# Reshaping a Two-Helix Binder, Mutation by Mutation

Target (nucleotidyl transferase AbiEii/AbiGii toxin family protein, bacterial): MELLKQHEQFEMHVLSDLQSARLLEKLIFGGDTMLRLCHELNRYSVDLDFYLKKRQDEKIITERLENVFDPSYQIRDFQKKRNTILLEISTMQFPRKLKLEINTNYQYSEVEQSIAWSQYSNIQVMVSTISLPKMMELKINALLDRKEIRDAFDLEFMIRRGIQFDYPIETIHELRKVIAAFKQNDYKVKLGSIISTEDRRYYNENKFKFLIQHLNYIESKK

Starting binder (minibinder, 63 residues): DFQRESYRHFRRSQLRRLRLYLQAIQRLLRRAKRSGSPDSKRIQALLRKLIRETRARIRALER

Folding the sequences together gives this model.
């Protein structure tokens, strides 16, 4: 947990550096760390995921990213792929490296404004984000595709947060199947390593009972 | 009762985080009021909106 708290400080430093460099204003913050830093997701998340606001800024972003972090950080990897910029950085101040990913194939027209913050940092950063309803769509697709327990945790979180689940019965059936397949190692190790001790007890004991009951309720209304 | 225990679990986690967040955005609003920057009114409007929303979320969880 101490390493994850330090890593969250690192995430906030990098967001601040991107803001100071006037690059953050060209980006839309998304992914798990956006849920964590902007919407009080109660688990740790370790990568920074963005979408490019305007495709015309792709060249400027690609050219300037390296200079934003050099020499303050060590650039461990930098790749420009067809639809993605990948950057991995490190610094002596923080024990783990940080991965940034920018989707350059922009398709989102609606963005929200929020504050990225952490209880472990004195930094707060104003950011453009994708919306919570859109995040739910992306999480459902990811959960069905890669079958990772943290995606089920995030879906349950968004439902508890009051985001409407309005998806077909077929999706409900697929979700229940994926959730039922999680094993003890998924709960104890994969999820347990990124949540609090209190939450570990809850999920070891109850699994995703709340999420399953909600899905059953939605199905009964169809 | 599971429904009651499930809300207590979520409530406890969220209240702690939301109270800290509220303090942080209130400090940001005070800073923005002193700034005088061209964007100051837009930033203040966003922060006031976030404060109202956060207070409402805290009240809903405290009931």
């Amino acid at each position: 947990m101490e390493l994850l708290k330090q890593h969250e400080q690192f995430e906030m430093h990098v967001l601040s550096d991107l803001q100071s460099a006037r690059l953050l204003e060209k980006l839309i913050f998304g992914g798990d760390t956006m849920l964590r830093l902007c919407h009080e997701l109660n688990r740790y998340s370790v990568d920074l995921d963005f979408y490019l606001k305007k495709r015309q800024d792709e060249k400027i972003i690609t050219e300037r990213l390296e200079n934003v972090f050099d020499p303050s950080y060590q650039i461990r990897d930098f790749q420009k792929k067809r639809n993605t910029i990948l950057l991995e950085i490190s610094t002596m101040q923080f024990p783990r490296k940080l991965k940034l990913e920018i989707n350059t194939n922009y398709q989102y027209s609606e963005v929200e404004q929020s504050i990225a913050w952490s209880q472990y940092s004195n930094i707060q950063v104003m950011v453009s984000t994708i919306s919570l309803p859109k995040m739910m769509e992306l999480k459902i697709n990811a959960l069905l595709d890669r079958k990772e327990i943290r995606d089920a945790f995030d879906l349950e979180f968004m439902i508890r947060r009051g985001i409407q689940f309005d998806y077909p019965i077929e999706t409900i059936h697929e979700l229940r199947k994926v959730i039922a397949a999680f094993k003890q190692n998924d709960y104890k190790v994969k999820l347990g390593s990124i949540i609090s001790t209190e939450d570990r007890r809850y999920y070891n004991e109850n699994k995703f009972k709340f999420l399953i009951q909600h899905l059953n309720y939605i199905e009964s209304k169809k | 009762d599971f429904q009651r225990e499930s809300y207590r679990h979520f409530r406890r986690s969220q209240l702690r985080r939301l109270r800290l967040y509220l303090q942080a955005i209130q400090r940001l609003l005070r800073r923005a009021k002193r700034s005088g920057s061209p964007d100051s009114k837009r930033i203040q409007a966003l922060l006031r909106k976030l404060i109202r929303e956060t207070r409402a979320r805290i009240r809903a969880l405290e009931r």

Every structure and every binding effect described here is a computational prediction, not a measurement.

## The middle of helix 1

Step 1 combined S13I and Y21P, both in the binder's helix 1. S13 barely reached the target's N42, while Y21 packed against the target's I115 and W117. The double mutant scored far below the starting design, which remained the reference. P21 kept W117 but lost I115, and I13 made only slight contacts with N42, E198 and D199. Proline fits poorly inside a helix, which probably contributed to the drop.

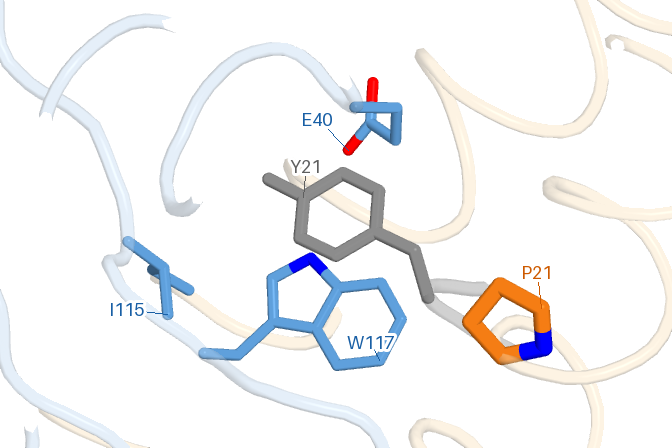
Close-up of Y21P, with the old side chain in gray, the new one in orange and the target's E40, I115 and W117 in blue. Throughout, dashed lines are the polar contacts of just the one model drawn; the text goes by what most predictions agree on, which may be fewer bonds.

## The first turns of helix 1

Step 2 paired F2L with S6I. F2 packed on the target's N206, K209, F210 and Q213; S6 hydrogen-bonded to R160 and Y202, with a further hydrogen bond from its own backbone to R160. The pair was predicted to weaken binding, so the reference stood. L2 lost N206, and I6 packed on R160, Y202 and F210 without the hydrogen bonds. Isoleucine's side chain cannot form such bonds, a likely part of the cost.

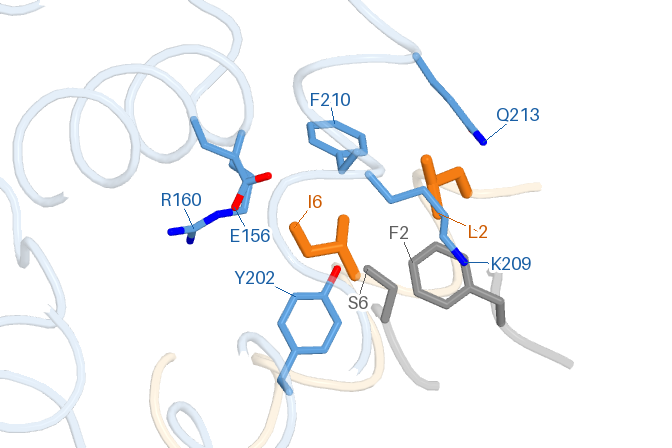
Close-up of F2L and S6I, with the old binder laid onto the new pose and the target's E156, R160, Y202, K209, F210 and Q213.

Step 3 brought F10Y together with A32V. F10 packed on the target's F157 and R160, whereas A32, further along helix 1, had no steady target contact. The predicted effect was close to nil, and the reference was kept. Y10 held R160 but gave up F157, and V32 still touched nothing steadily. Tyrosine is still a large aromatic residue, which may be why so little changed.

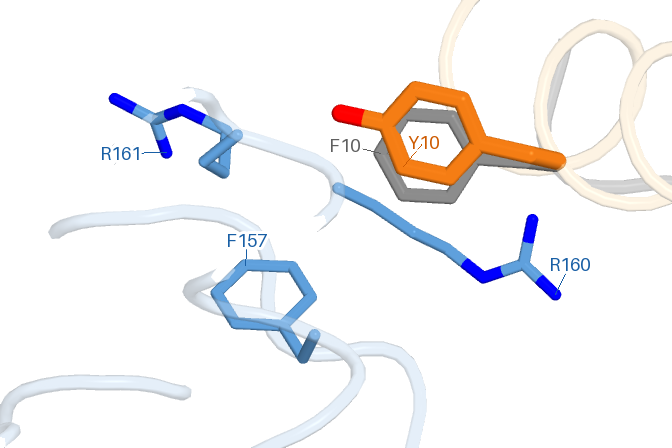
Close-up of F10Y, with the target's F157, R160 and R161.

## Helix 1 and its partner, helix 2

Step 4 tested F10I alongside I43E. F10 was the same aromatic contact with F157 and R160; I43, in helix 2, packed on the target's M126. In silico the double mutant underperformed the reference by a wide margin and was dropped. The model gave no reliable placement of the binder, so there are no new contacts to interpret. A charged glutamate in place of a nonpolar residue beside M126 is a plausible problem, but the two mutations were not separated.

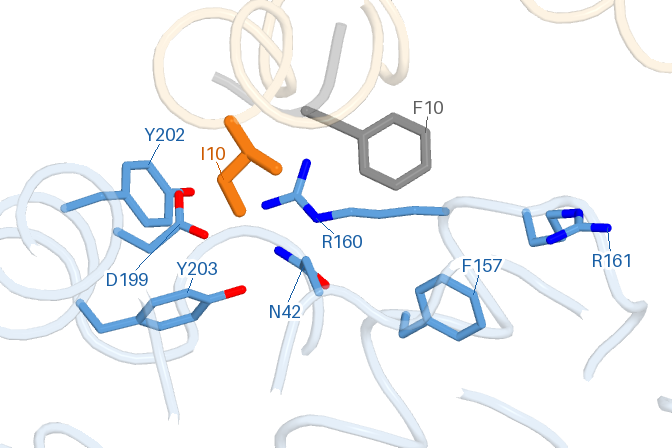
Close-up of F10I, with the target's N42, F157, R160, R161, D199, Y202 and Y203.

Step 5 joined F2W to L46M. F2 still covered N206, K209, F210 and Q213, and L46 in helix 2 packed on the target's Q113 and M126. This version scored below the reference, which carried on unchanged. W2 lost only N206, and M46 kept both of its neighbors. Those contacts do not account for the decline.

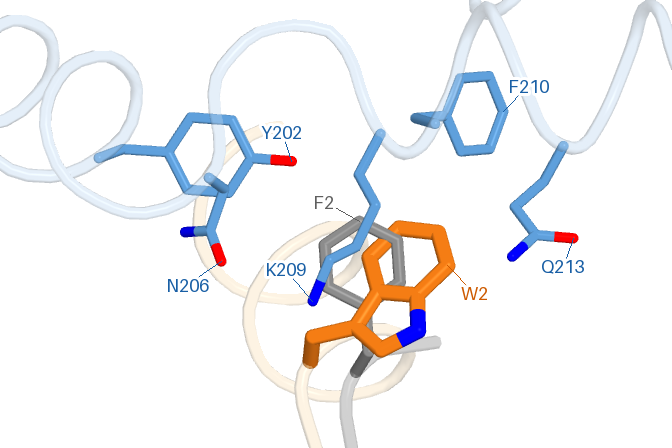
Close-up of F2W, with the target's Y202, N206, K209, F210 and Q213.

Step 6 was a single mutation, S6W, replacing the small serine that hydrogen-bonded to R160 and Y202. Weaker binding was predicted, and the reference held. W6 packed on the target's E156, R160, Y202 and F210, but the hydrogen bonds to R160 and Y202 disappeared, as did H9's packing on D199 and F10's on F157. The bulk of tryptophan probably disturbed its neighbors.

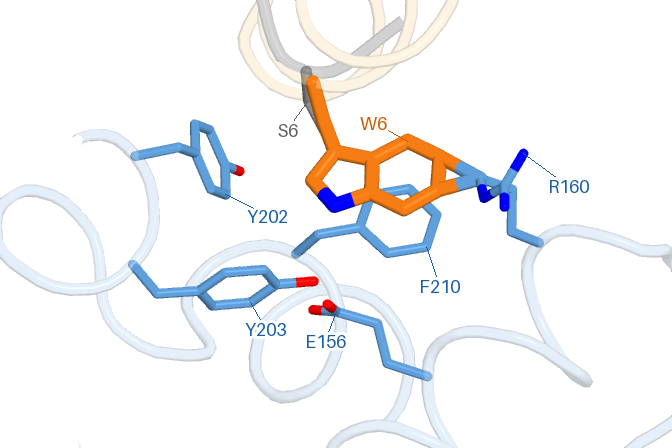
Close-up of S6W, with the target's E156, R160, Y202, Y203 and F210.

## The W117 loop and the I115 strand

Step 7 coupled Y21V with R57D. Y21 packed on I115 and W117; R57, in helix 2, formed a salt bridge with the target's E40 and packed on R161 despite the like charge. The predicted effect was strongly negative, leaving the reference in place. The binder shifted in its pose. V21 packed on E40 and W117, while D57 paired with R161 instead of E40. Reversing the charge at position 57 put a negative group where E40 had been matched by a positive one, a likely contributor.

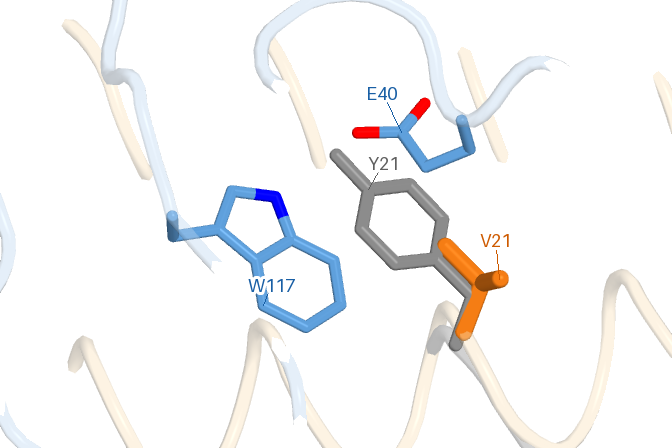
Close-up of Y21V, with the old binder laid onto the new pose and the target's E40 and W117.

Step 8 changed one residue, L28H, in helix 1. L28 packed on the target's I115 and Q124. The mutant fell far below the reference and was not carried forward. H28 still met I115 but no longer packed on Q124. Histidine is more polar than leucine, which probably suits the neighborhood of I115 less well.

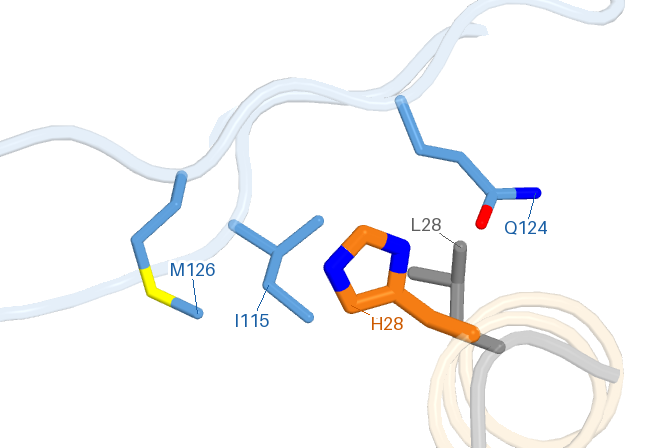
Close-up of L28H, with the target's I115, Q124 and M126.

Step 9 returned to the same leucine with L28F, again alone. This mutation outperformed the reference in silico and became the new reference. F28 kept both I115 and Q124; nearby, A24 now packed on Q124 and R31 hydrogen-bonded to it. The larger nonpolar side chain probably filled this area better than leucine.

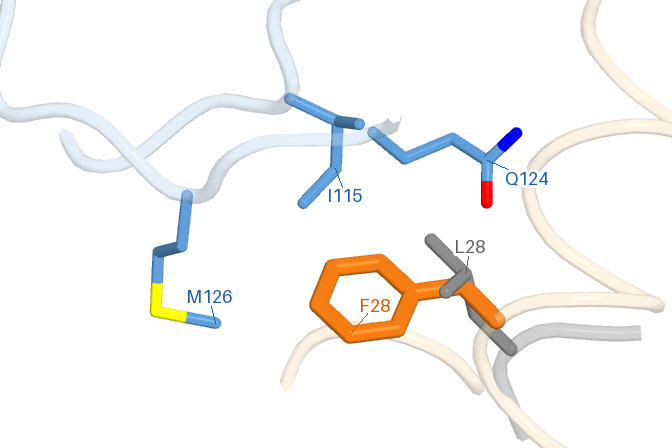
Close-up of L28F, with the target's I115, Q124 and M126.

## From Y202 across to M126 and E40

Step 10 set S6V beside I25V. S6 hydrogen-bonded to R160 and Y202 and also packed on Y202; I25 packed on I115. The result was level with the reference, which was retained. V6 packed on Y202 and F210 without the hydrogen bonds, and V25 barely reached I115. New packing on F210 by the binder's Q3 and Y7 may have offset those losses.

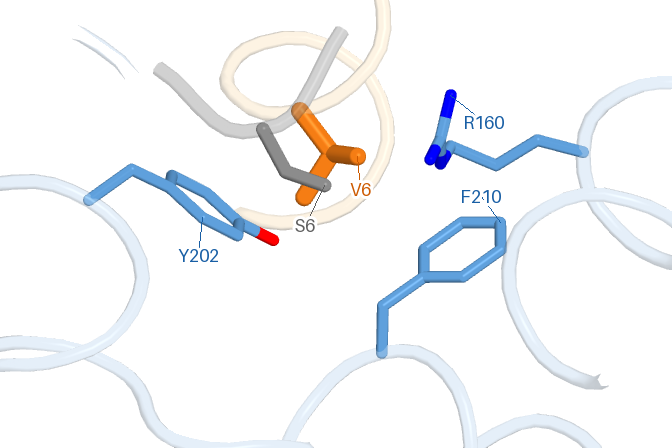
Close-up of S6V, with the target's R160, Y202 and F210.

Step 11 altered helix 2 twice, with L46W and R57F. L46 lay against Q113 and M126, and R57 held its salt bridge with E40. Binding was predicted to weaken greatly, and the reference survived. W46 touched the same two residues, and F57 kept R161 but could not replace the salt bridge, although R17 formed one with E40. I25 lost its packing on I115, perhaps because the bulky tryptophan disturbed the surroundings.

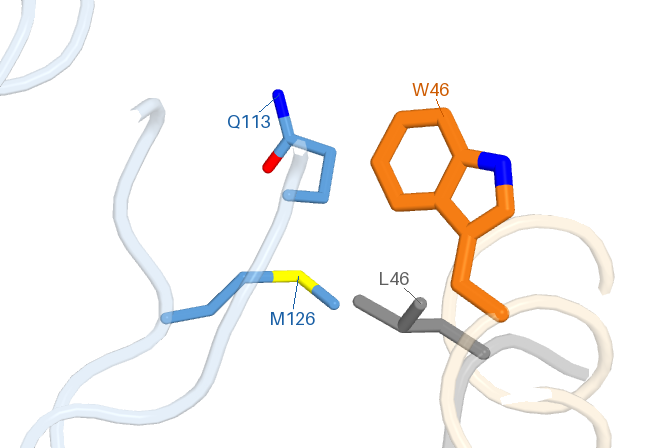
Close-up of L46W, with the target's Q113 and M126.

Step 12 made R17K and F28L together in helix 1. R17 packed on E40 and hydrogen-bonded to the target's Q119, with R36's like charge nearby; F28 packed on I115 and Q124. The pair scored about the same as the reference, so neither mutation was adopted. K17 kept E40 and hydrogen-bonded to the backbone of L41, while L28 kept both its contacts. Lysine preserves the positive charge, which fits the small effect.

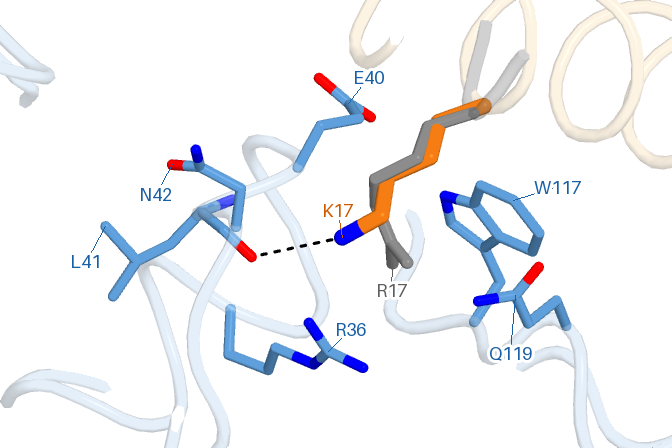
Close-up of R17K, with the target's R36, E40, L41, N42, W117 and Q119.

## Around R160, N42 and Q113

Step 13 combined F10Y and Y21A. F10 packed on F157 and R160, and Y21, in the current reference, packed on W117. The double mutant scored above that reference and replaced it. Y10 retained R160, and A21 packed on E40 and W117. S13 gained a hydrogen bond to N42, and R17 packed there too. The smaller alanine may have let the helix settle closer, but the gain belongs to the pair.

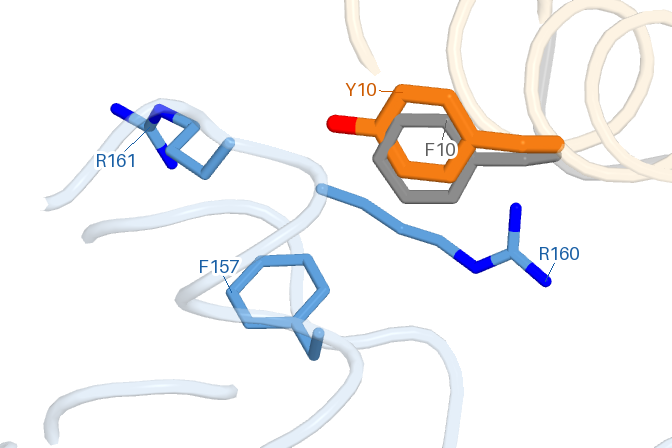
Close-up of F10Y, with the target's F157, R160 and R161.

Step 14 put F2Q with R12F. F2 packed on N206, K209, F210 and Q213, while R12 formed a salt bridge with the target's E198. The pair underperformed in silico, and the reference remained. Q2 touched only K209, adding a hydrogen bond, and F12 had no steady contact. Lost nonpolar packing and a lost charge pair both plausibly contributed.

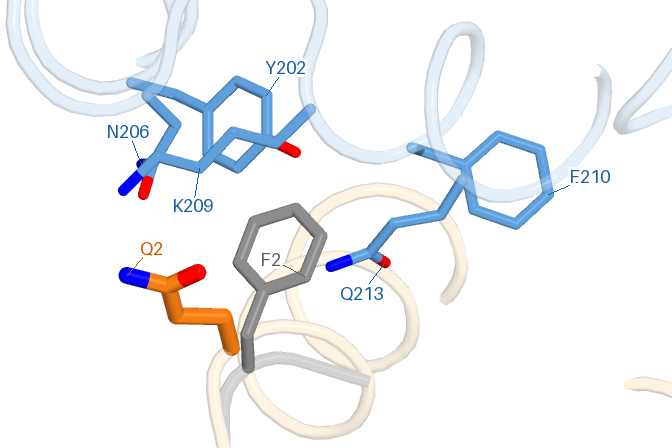
Close-up of F2Q, with the target's Y202, N206, K209, F210 and Q213.

Step 15 paired S13I with L46F. S13 now hydrogen-bonded to N42, and L46 packed on Q113 and M126. Stronger binding was predicted, making this double mutant the new reference. I13 packed on N42 and E198, and F46 added the target's S114 to its earlier contacts. The extra nonpolar surface is a reasonable explanation, though the two contributions were not separated.

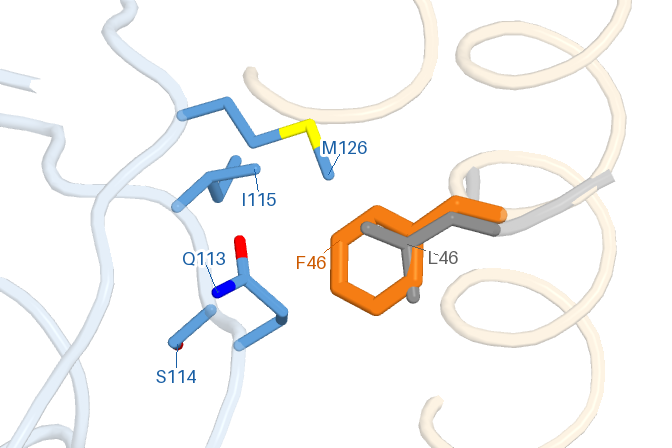
Close-up of L46F, with the target's Q113, S114, I115 and M126.

## The E40 edge and the V125 strand

Step 16 brought R27N and R57Y together. R27 barely touched Q124, and R57 paired with E40 while packing on R161. The score hardly moved, and the reference was kept. N27 still barely touched Q124; Y57 packed on R161 but lost the salt bridge. That packing may have partly compensated for the missing charge pair.

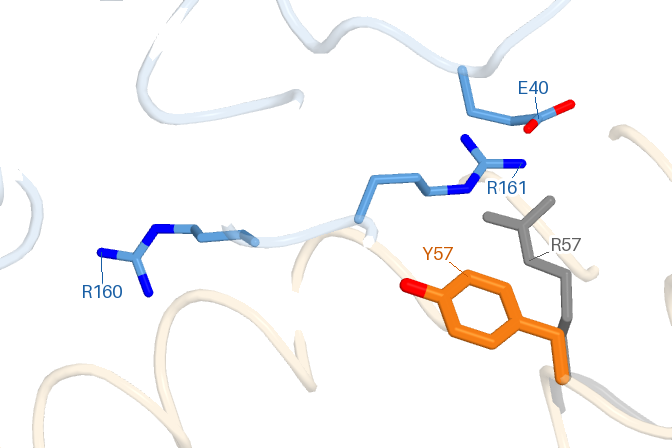
Close-up of R57Y, with the target's E40, R160 and R161.

Step 17 joined H9K to F28Y. H9 packed on E198, D199 and Y202 and hydrogen-bonded to D199; F28 packed on I115, Q124, V125 and M126. The pair landed far below the reference, which was unchanged. K9 formed a salt bridge with D199 but lost E198, and R16 lost its salt bridge with E198. Y28 kept its packing and hydrogen-bonded to the backbone of M126. These contacts do not clearly explain so large a fall.

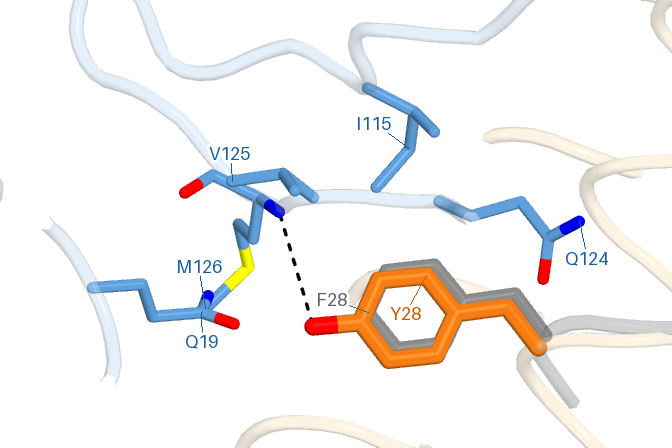
Close-up of F28Y, with the target's Q19, I115, Q124, V125 and M126.

The best design overall was therefore the one from step 15, carrying F10Y, S13I, Y21A, L28F and L46F. It was predicted to bind far better than the starting binder.

Best design: DFQRESYRHYRRIQLRRLRLALQAIQRFLRRAKRSGSPDSKRIQAFLRKLIRETRARIRALER

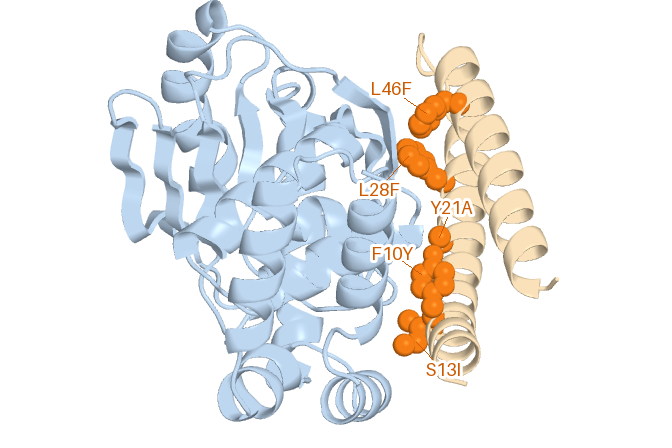
The whole complex, with the target in pale blue, the binder in pale orange and the side chains that differ from the start as orange spheres.

## What this target wants from a binder

The predictions favor a nonpolar center against I115, Q124, V125 and M126. Position 28 gives the clearest lesson: alone, phenylalanine beat leucine and histidine did badly. Leucine nearly matched phenylalanine when paired with R17K, however, so the margin is uncertain. At position 46, phenylalanine belonged to a successful pair, while methionine and tryptophan belonged to weaker ones. I43 is best left nonpolar, though glutamate was tried only alongside F10I.

At the start of helix 1, phenylalanine at position 2 is favored beside K209 and F210; leucine, tryptophan and glutamine all appeared in weaker pairs. Position 6 favors a small side chain: tryptophan alone did worse, while valine was tolerated beside I25V. Position 10 accepts phenylalanine or tyrosine against R160.

Along the middle of helix 1, alanine at 21 and isoleucine at 13 are reasonable choices near W117, N42 and E198, but each gained only in a pair. Proline at 21 is best avoided.

Charge matters at the edges. R12 suits E198, and a positive residue at 17 suits E40. R57 also matches E40, yet tyrosine there cost little beside R27N; aspartate and phenylalanine appeared only in much weaker pairs. Whether any of these designs really binds remains unknown.